Student: My target is a DUF2442 domain-containing protein from Bacteroidota: MNTLERTLSIINVSFKDNSTMILDLSNKRSVYIPLNEFPVIAALTSEERGDFEIIDDEYLSFLEIDEIYSLKELIG

The starting binder is an antibody Fv: VH: QVQLVESGGGVVQPGRSLRLSCAASGFTFSDTAMHWVRQAPGKGLEWVALIFKSPDFQYYSDSVKGRFTISRDNSKNTLYLQLKSLRPDDTAVYYCVGENLGSKRGGSPHWGQGTLVTVSS VL: DIQMTQSPSSLSASIGDRVTITCRASRHINNYLNWYQHKPGRAPKLLIYEASNLEAGVPSRFSGSGSGTDFTFTISSLQPEDFATYYCQQSKRLPFAFGGGTKVDIK

Folding the sequences together gives this model.
């Protein structure tokens, strides 16, 4: 049984129905996040939302957004 | 035992350059995102820059963008800050800061002792 | 960027007094707020993390509370060694930001 002491990593990010952000995590689980919880991300076009970087396996950066989101904030 | 030791501070004229170093020991440097934070005399703490574990990703405060460059050499366990086009308001003590230091997730950040940069004519 | 507004900027108090410092975030930051103590010539020292959790080795006279945008830091009975400047710092989103600081002087 693994503890919360293991570091979770972002494996992939995708978007469903322009309303949901899906994070695939290193523990083989996926988190479904309503985009309305992140208004700046929600304001991006579908093309702009696809232009992202996963940094250090735990940060999410979009080309069009100056701020960088942590996994902790995203799943929080 | 975690240690962060900054060096390279000094007195320089406006428009000149300095390079700060931060020697790290007692933890796995290559697994740690690193920051510079400064404090001008009589002022509060100001975040300056971040370099991620992946050295190709850096992030800067607006006050230093285009003038300062953060870098790291993971083989030497050393963090750097190159300060160019220095202004009097860059005068500060510069601190090296490591995120999530220690063996546990969510470990406390560790701060160096600081190095003083004075920019005056 | 998230701005942190800290008040008061300075205060004077006697040994044994209750000291209260407040911090307001320009956006909702949940409980992702830290409190630091900074003494001249020393590195800043983390006292409180995630708004209310005491860092190991920190005396119990220090406490924090709040969530969202409004946060409070309290020293229940001021001691001579508590003369310092105190900072809040948000840790929800990069770039991290510090409050302006509160200088605590012993009267």
């Amino acid at each position: 049984m693994n503890t919360l002491e293991r570091t979770l990593s972002i494996i992939n990010v995708s978007f469903k129905d322009n309303s949901t952000m899906i994070l695939d995590l290193s523990n083989k689980r996926s988190v479904y996040i309503p985009l309305n919880e992140f208004p700046v991300i929600a304001a991006l076009t579908s093309e702009e939302r696809g232009d992202f970087e996963i940094i250090d396996d735990e940060y999410l950066s979009f080309l069009e957004i100056d701020e960088i989101y942590s996994l902790k904030e995203l799943i929080g | 035992q975690v240690q962060l030791v900054e060096s390279g501070g000094g007195v320089v004229q406006p428009g000149r350059s300095l390079r700060l170093s931060c020697a790290a020991s007692g933890f796995t440097f290559s697994d740690t995102a690193m920051h510079w934070v400064r404090q001008a005399p009589g002022k509060g703490l100001e975040w300056v820059a971040l370099i991620f574990k992946s050295p190709d990703f850096q992030y800067y405060s607006d006050s230093v963008k285009g003038r300062f460059t953060i870098s790291r050499d993971n083989s030497k366990n050393t963090l750097y800050l190159q300060l160019k086009s220095l202004r009097p308001d860059d005068t500060a003590v510069y601190y090296c800061v490591g995120e999530n230091l220690g063996s546990k997730r969510g470990g406390s950040p560790h701060w160096g002792q600081g190095t003083l940069v004075t920019v005056s004519s | 960027d998230i701005q942190m507004t800290q008040s008061p900027s300075s205060l004077s108090a006697s040994i044994g007094d209750r000291v209260t410092i407040t911090c307001r975030a320009s956006r909702h930051i949940n409980n992702y707020l830290n409190w630091y103590q900074h003494k001249p010539g020393r590195a800043p020292k983390l006292l409180i993390y995630e708004a209310s959790n005491l860092e190991a080795g920190v005396p119990s006279r220090f406490s924090g509370s709040g969530s969202g945008t409004d946060f409070t830091f309290t020293i229940s009975s001021l001691q001579p060694e508590d003369f310092a400047t105190y900072y809040c710092q948000q840790s929800k989103r990069l770039p991290f930001a510090f409050g302006g600081g509160t200088k605590v002087d012993i009267k």

How does it sit?

Tutor: All the structures and binding outcomes here are computed rather than measured. Numbering runs sequentially along each chain, not by an antibody scheme.

VH Phe52 and Phe57 in CDR-H2, with VL Leu94 in CDR-L3, cover a hydrophobic patch formed by target Ile55, Tyr59 and Ile68. VH Lys53 and Ser54 hydrogen-bond to target Asp56, while VL Arg93 forms salt bridges with target Glu67 and Glu73.

Student: How does a candidate with VH F57L and VL R93H stack up against that design?

Tutor: Behind it, by prediction. No reliable pose emerges. Losing the VH Phe57 ring against target Ile55 or the VL Arg93 salt bridges could each be responsible.

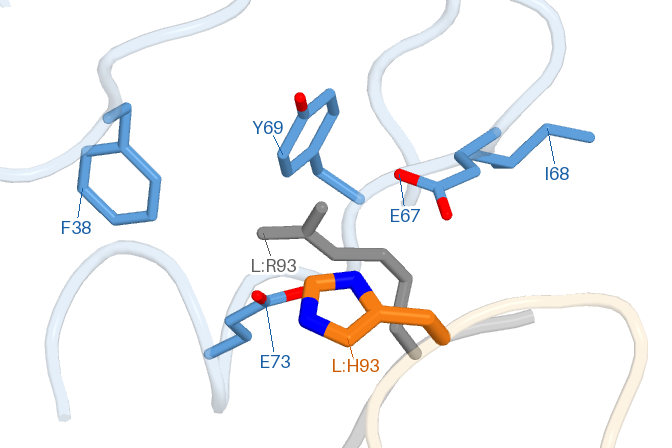
VL R93H on the earlier pose near target Glu67 and Glu73, with the old side chain gray, the new orange and target residues blue. The close-ups each come from a single predicted structure, whose polar contacts are dashed; the text follows the consensus of the predictions, so the two can differ.

Student: Does VL R93K alone make a weaker or stronger partner?

Tutor: Much stronger, the predictions say, so it carries forward. Lysine keeps both salt bridges but no longer packs against target Glu67 and Tyr69. The pose shifts: VH Pro109 meets target Met1 and VL Asn30 hydrogen-bonds to the target Gly76 backbone, while VL Arg27 and Glu50 lose their salt bridges. The slimmer side chain may let the Fv settle better.

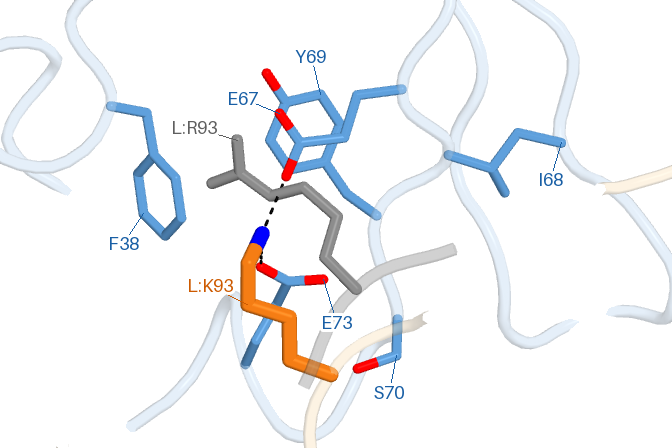
VL R93K with target Glu67, Tyr69 and Glu73.

Student: Is a candidate adding VH S103K, VL S91Y and VL L94Y worse at binding?

Tutor: Yes, it is predicted to be far worse, with no dependable pose. VL Ser91 had a backbone hydrogen bond to target Lys72, and VL Leu94 lay against target Tyr59 and Ile68. Tyrosines might crowd these sites, though no substitution is isolated.

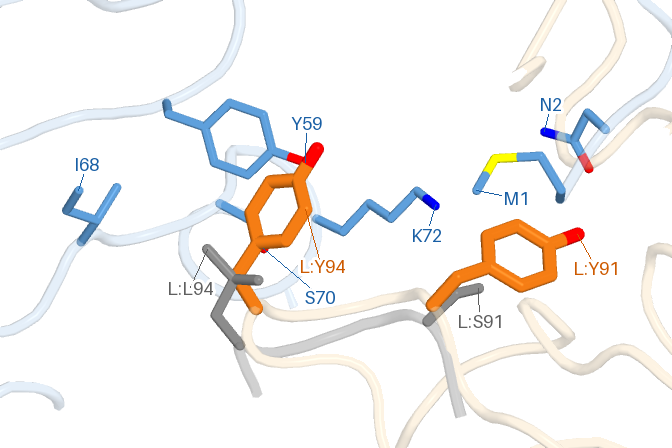
VL L94Y and S91Y on the earlier pose, near target Tyr59, Ile68 and Lys72.

Student: Is VL L94V worth synthesizing for tighter binding?

Tutor: No, it is expected to bind far worse. Valine loses target Ile68 and only grazes target Tyr59, and the shifted pose gives up contacts with target Met1. Leucine's extra reach seems important.

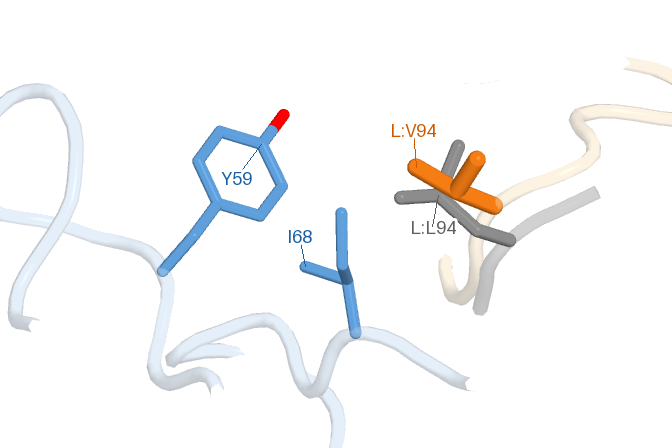
VL L94V with target Tyr59 and Ile68.

Student: What would you expect VL K92E to do to binding?

Tutor: I would expect it to weaken greatly. The backbone hydrogen bond to target Ser70 and the packing against target Lys72 and Glu73 persist, so the contacts don't explain it. Repulsion from that glutamate is plausible.

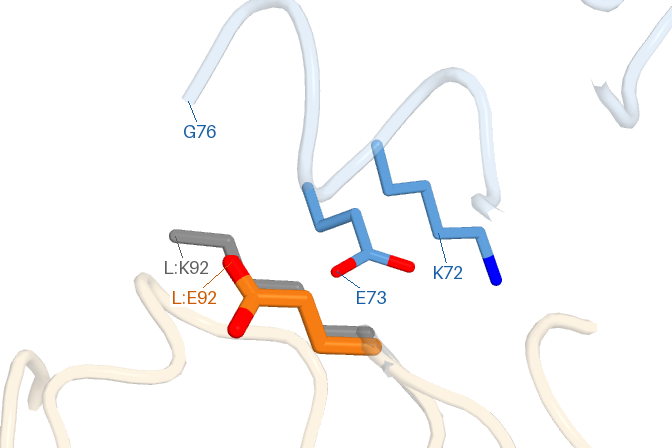
VL K92E with target Lys72, Glu73 and Gly76.

Student: How do VH Y59A, VH N100Y and VL S91L together compare with the best design so far?

Tutor: Far behind in predicted binding. Alanine removes VH Tyr59's packing against target Glu67 and Ile68, VL Leu91 loses the hydrogen bond to target Lys72, and VH Tyr100 finds no lasting contact. The pose also shifts, and the blame can't be apportioned.

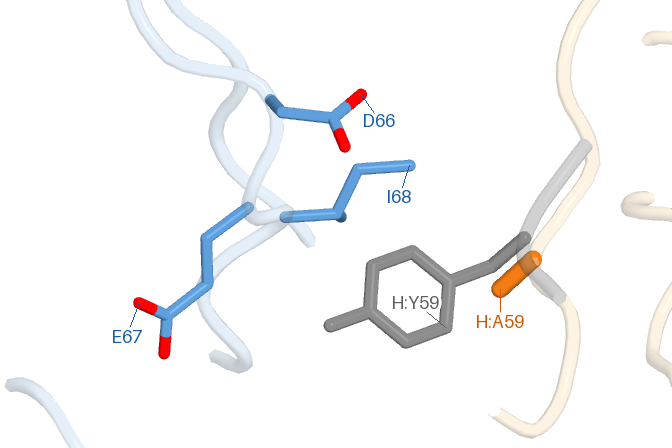
VH Y59A with target Asp66, Glu67 and Ile68.

Student: Is the VH S103N candidate a weaker or stronger partner?

Tutor: Neither, as modelled, so serine stays. Both residues lack steady target contact at this CDR-H3 position. A salt bridge appears between VH Lys65 and target Asp66, without evident benefit.

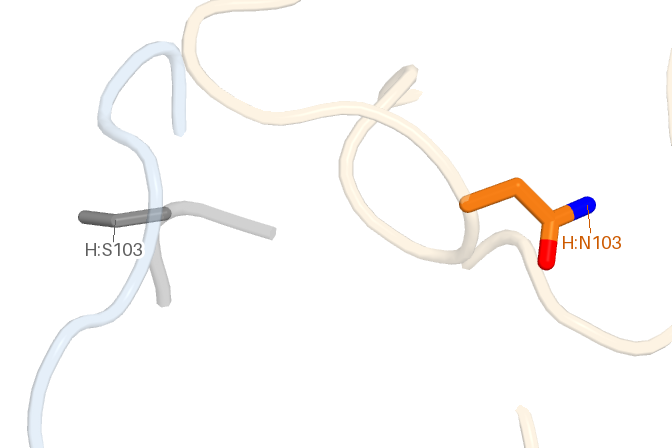
VH S103N, overlaid in the new pose, with no target residue close enough to draw.

Student: Does VH F57L with VL F96W bind worse?

Tutor: Yes, far worse by prediction, and the Fv can't be placed with confidence. VH Phe57 rested against target Glu53 and Ile55, while VL Phe96 just brushed target Tyr59. Lost packing or tryptophan's bulk could explain it.

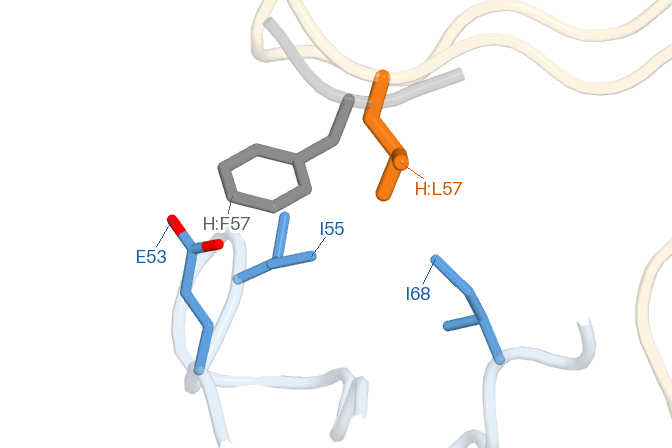
VH F57L with target Glu53, Ile55 and Ile68.

Student: Would VH S103G be worth making?

Tutor: Probably not; computed binding looks unchanged, and it isn't kept. Glycine only skims target Arg6, consistent with a peripheral position.

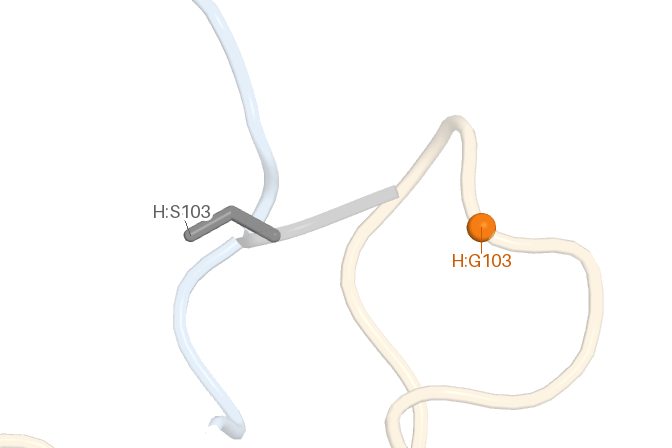
VH S103G, overlaid in the new pose, with no target residue close enough to draw.

Student: What should VH F52W with VL N34I do to binding?

Tutor: Weaken it sharply, according to the predictions, which give no trustworthy pose. VH Phe52 nestled among target Ile55, Asp56, Tyr59 and Ile68, where tryptophan may not fit. VL Asn34 hydrogen-bonded to the target Met1 backbone, which an isoleucine side chain cannot do.

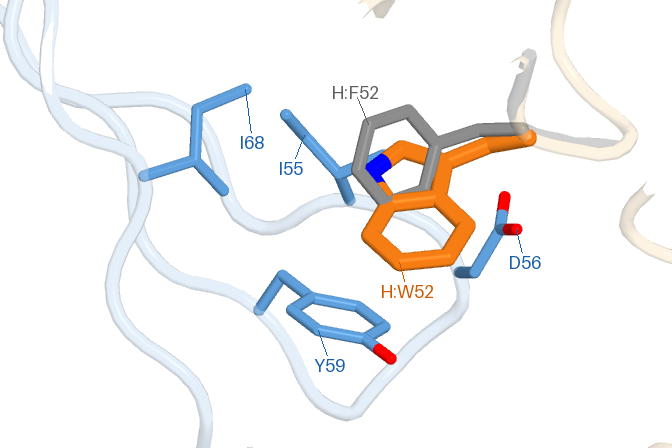
VH F52W on the earlier pose, among target Ile55, Asp56, Tyr59 and Ile68.

Student: How does VL K93P stack up against the best design so far?

Tutor: Roughly level in predicted binding, so lysine stays. Proline gives up both salt bridges and packs against target Glu67 and Tyr69 in a different pose. Positive charge here therefore seems dispensable, and lysine's advantage over arginine may concern fit.

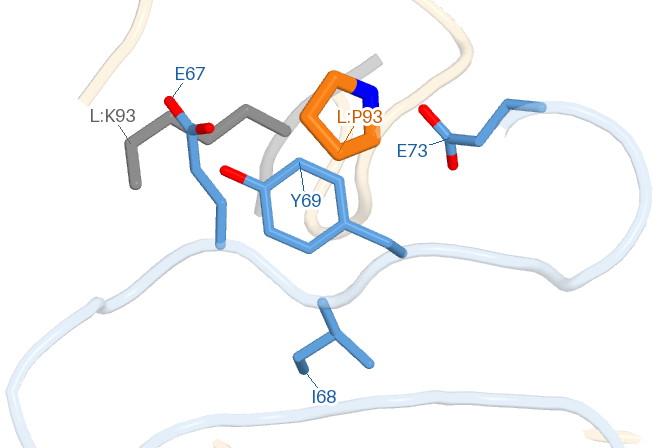
VL K93P, overlaid in the new pose, with target Glu67, Tyr69 and Glu73.

Student: Do VL E50I and K92F make a weaker or stronger partner?

Tutor: Stronger, as modelled, and both carry forward. VL Phe92 keeps lysine's contacts with target Ser70, Lys72 and Glu73 and also reaches target Gly76. In CDR-L2, Ile50 lightly touches target Leu4, where glutamate had no steady partner left. Added nonpolar contact at either site may help.

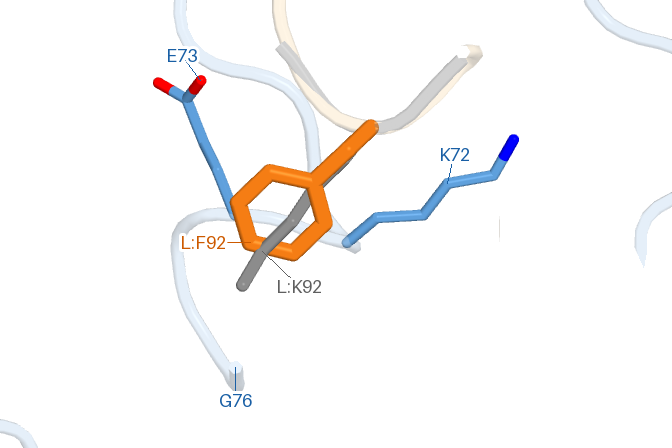
VL K92F with target Lys72, Glu73 and Gly76.

Student: Is a candidate adding VH H35R, VH F57D and VL I50Y worse?

Tutor: Yes, it is predicted to bind far worse, and its pose is uncertain. VH His35 lay against target Met1, where arginine may be too long. VH Asp57 would replace a ring with negative charge beside target Glu53 and Ile55. Tyrosine's bulk near target Leu4 could also contribute.

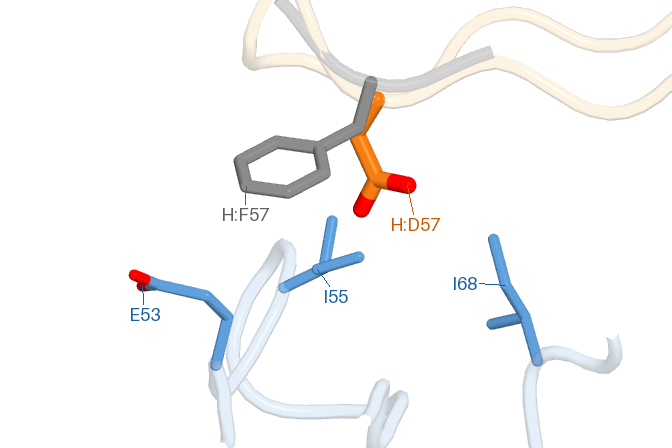
VH F57D on the earlier pose, near target Glu53 and Ile55.

Student: Is VH A33Y with VH F52S worth synthesizing?

Tutor: No, expected binding is far worse, with no convincing pose. Serine probably can't cover the hydrophobic patch as VH Phe52 did, and tyrosine may crowd target Asp56, which VH Ala33 scarcely touched.

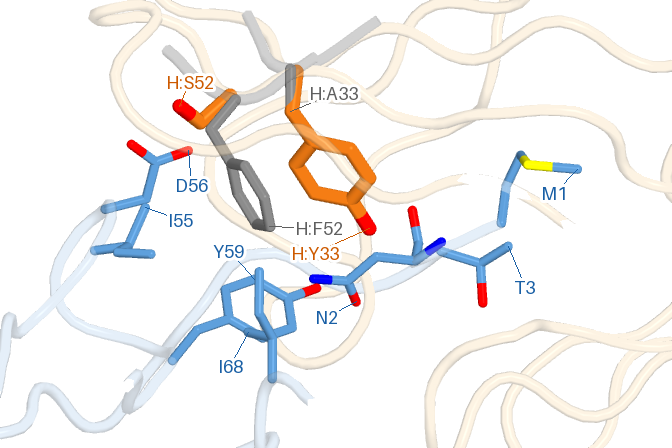
VH F52S and A33Y on the earlier pose, near target Ile55, Asp56, Tyr59 and Ile68.

Student: What would you expect from VH T32S, G106N and P109D?

Tutor: Stronger predicted binding, so all three are kept. VH Asp109 trades proline's packing against target Met1 and Thr3 for a hydrogen bond to the Met1 backbone; an acid may suit the target's amino terminus. VH Asn106 grazes target Asn2 and Leu4 instead of Thr3 and Glu5, and VH Ser32, like threonine, makes no steady contact. VH Ser54 and VL Ser91 also gain hydrogen bonds to target Asp56 and Lys72, respectively. No single substitution can take the credit.

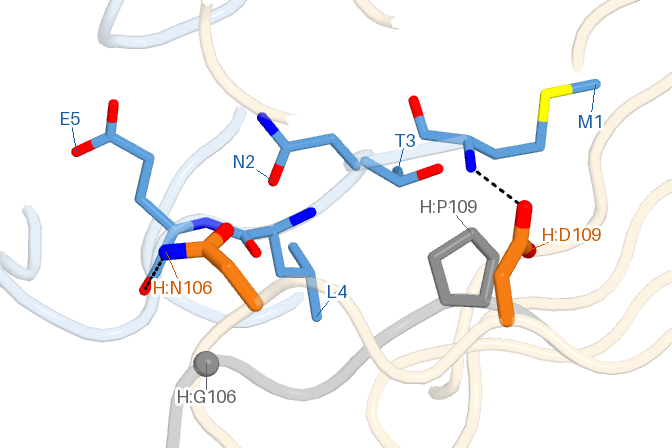
VH G106N and P109D with target Met1 through Glu5.

Student: Which design is best overall?

Tutor: That candidate, which is predicted to bind far better than the start, with a confidently modelled interface. It carries VH T32S, G106N and P109D with VL E50I, K92F and R93K: VH: QVQLVESGGGVVQPGRSLRLSCAASGFTFSDSAMHWVRQAPGKGLEWVALIFKSPDFQYYSDSVKGRFTISRDNSKNTLYLQLKSLRPDDTAVYYCVGENLGSKRNGSDHWGQGTLVTVSS VL: DIQMTQSPSSLSASIGDRVTITCRASRHINNYLNWYQHKPGRAPKLLIYIASNLEAGVPSRFSGSGSGTDFTFTISSLQPEDFATYYCQQSFKLPFAFGGGTKVDIK

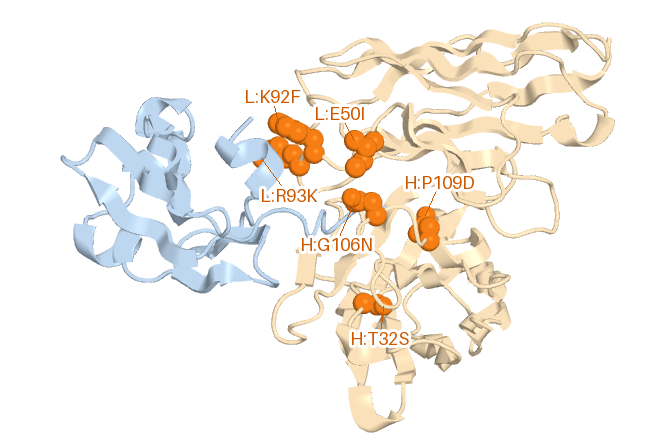
The final complex, with the target pale blue, the binder pale orange and the side chains that differ from the start as orange spheres.

Student: So what does this target want from a binder?

Tutor: The predictions favor well-fitted hydrophobic cover over target Ile55, Tyr59 and Ile68: leucine at VL 94 and the rings of VH Phe52, Phe57 and Tyr59. The leucine has the clearest support, since the rings change only alongside other substitutions.

Near target Glu67 and Glu73, they favor lysine over arginine at VL 93, though proline does about as well as lysine. Phenylalanine at VL 92 is favored together with VL Ile50. Around target Met1, the preferred design offers hydrogen bonds from VH Asp109 and VL Asn34, Tyr36 and Gln89, while VH Lys53 and Ser54 hold target Asp56.

VH 103 tolerates asparagine or glycine. The predictions argue against glutamate at VL 92, against shortening VL Leu94 and, less certainly, against replacing the CDR-H2 rings or adding bulk at VL 91, 94 or 96.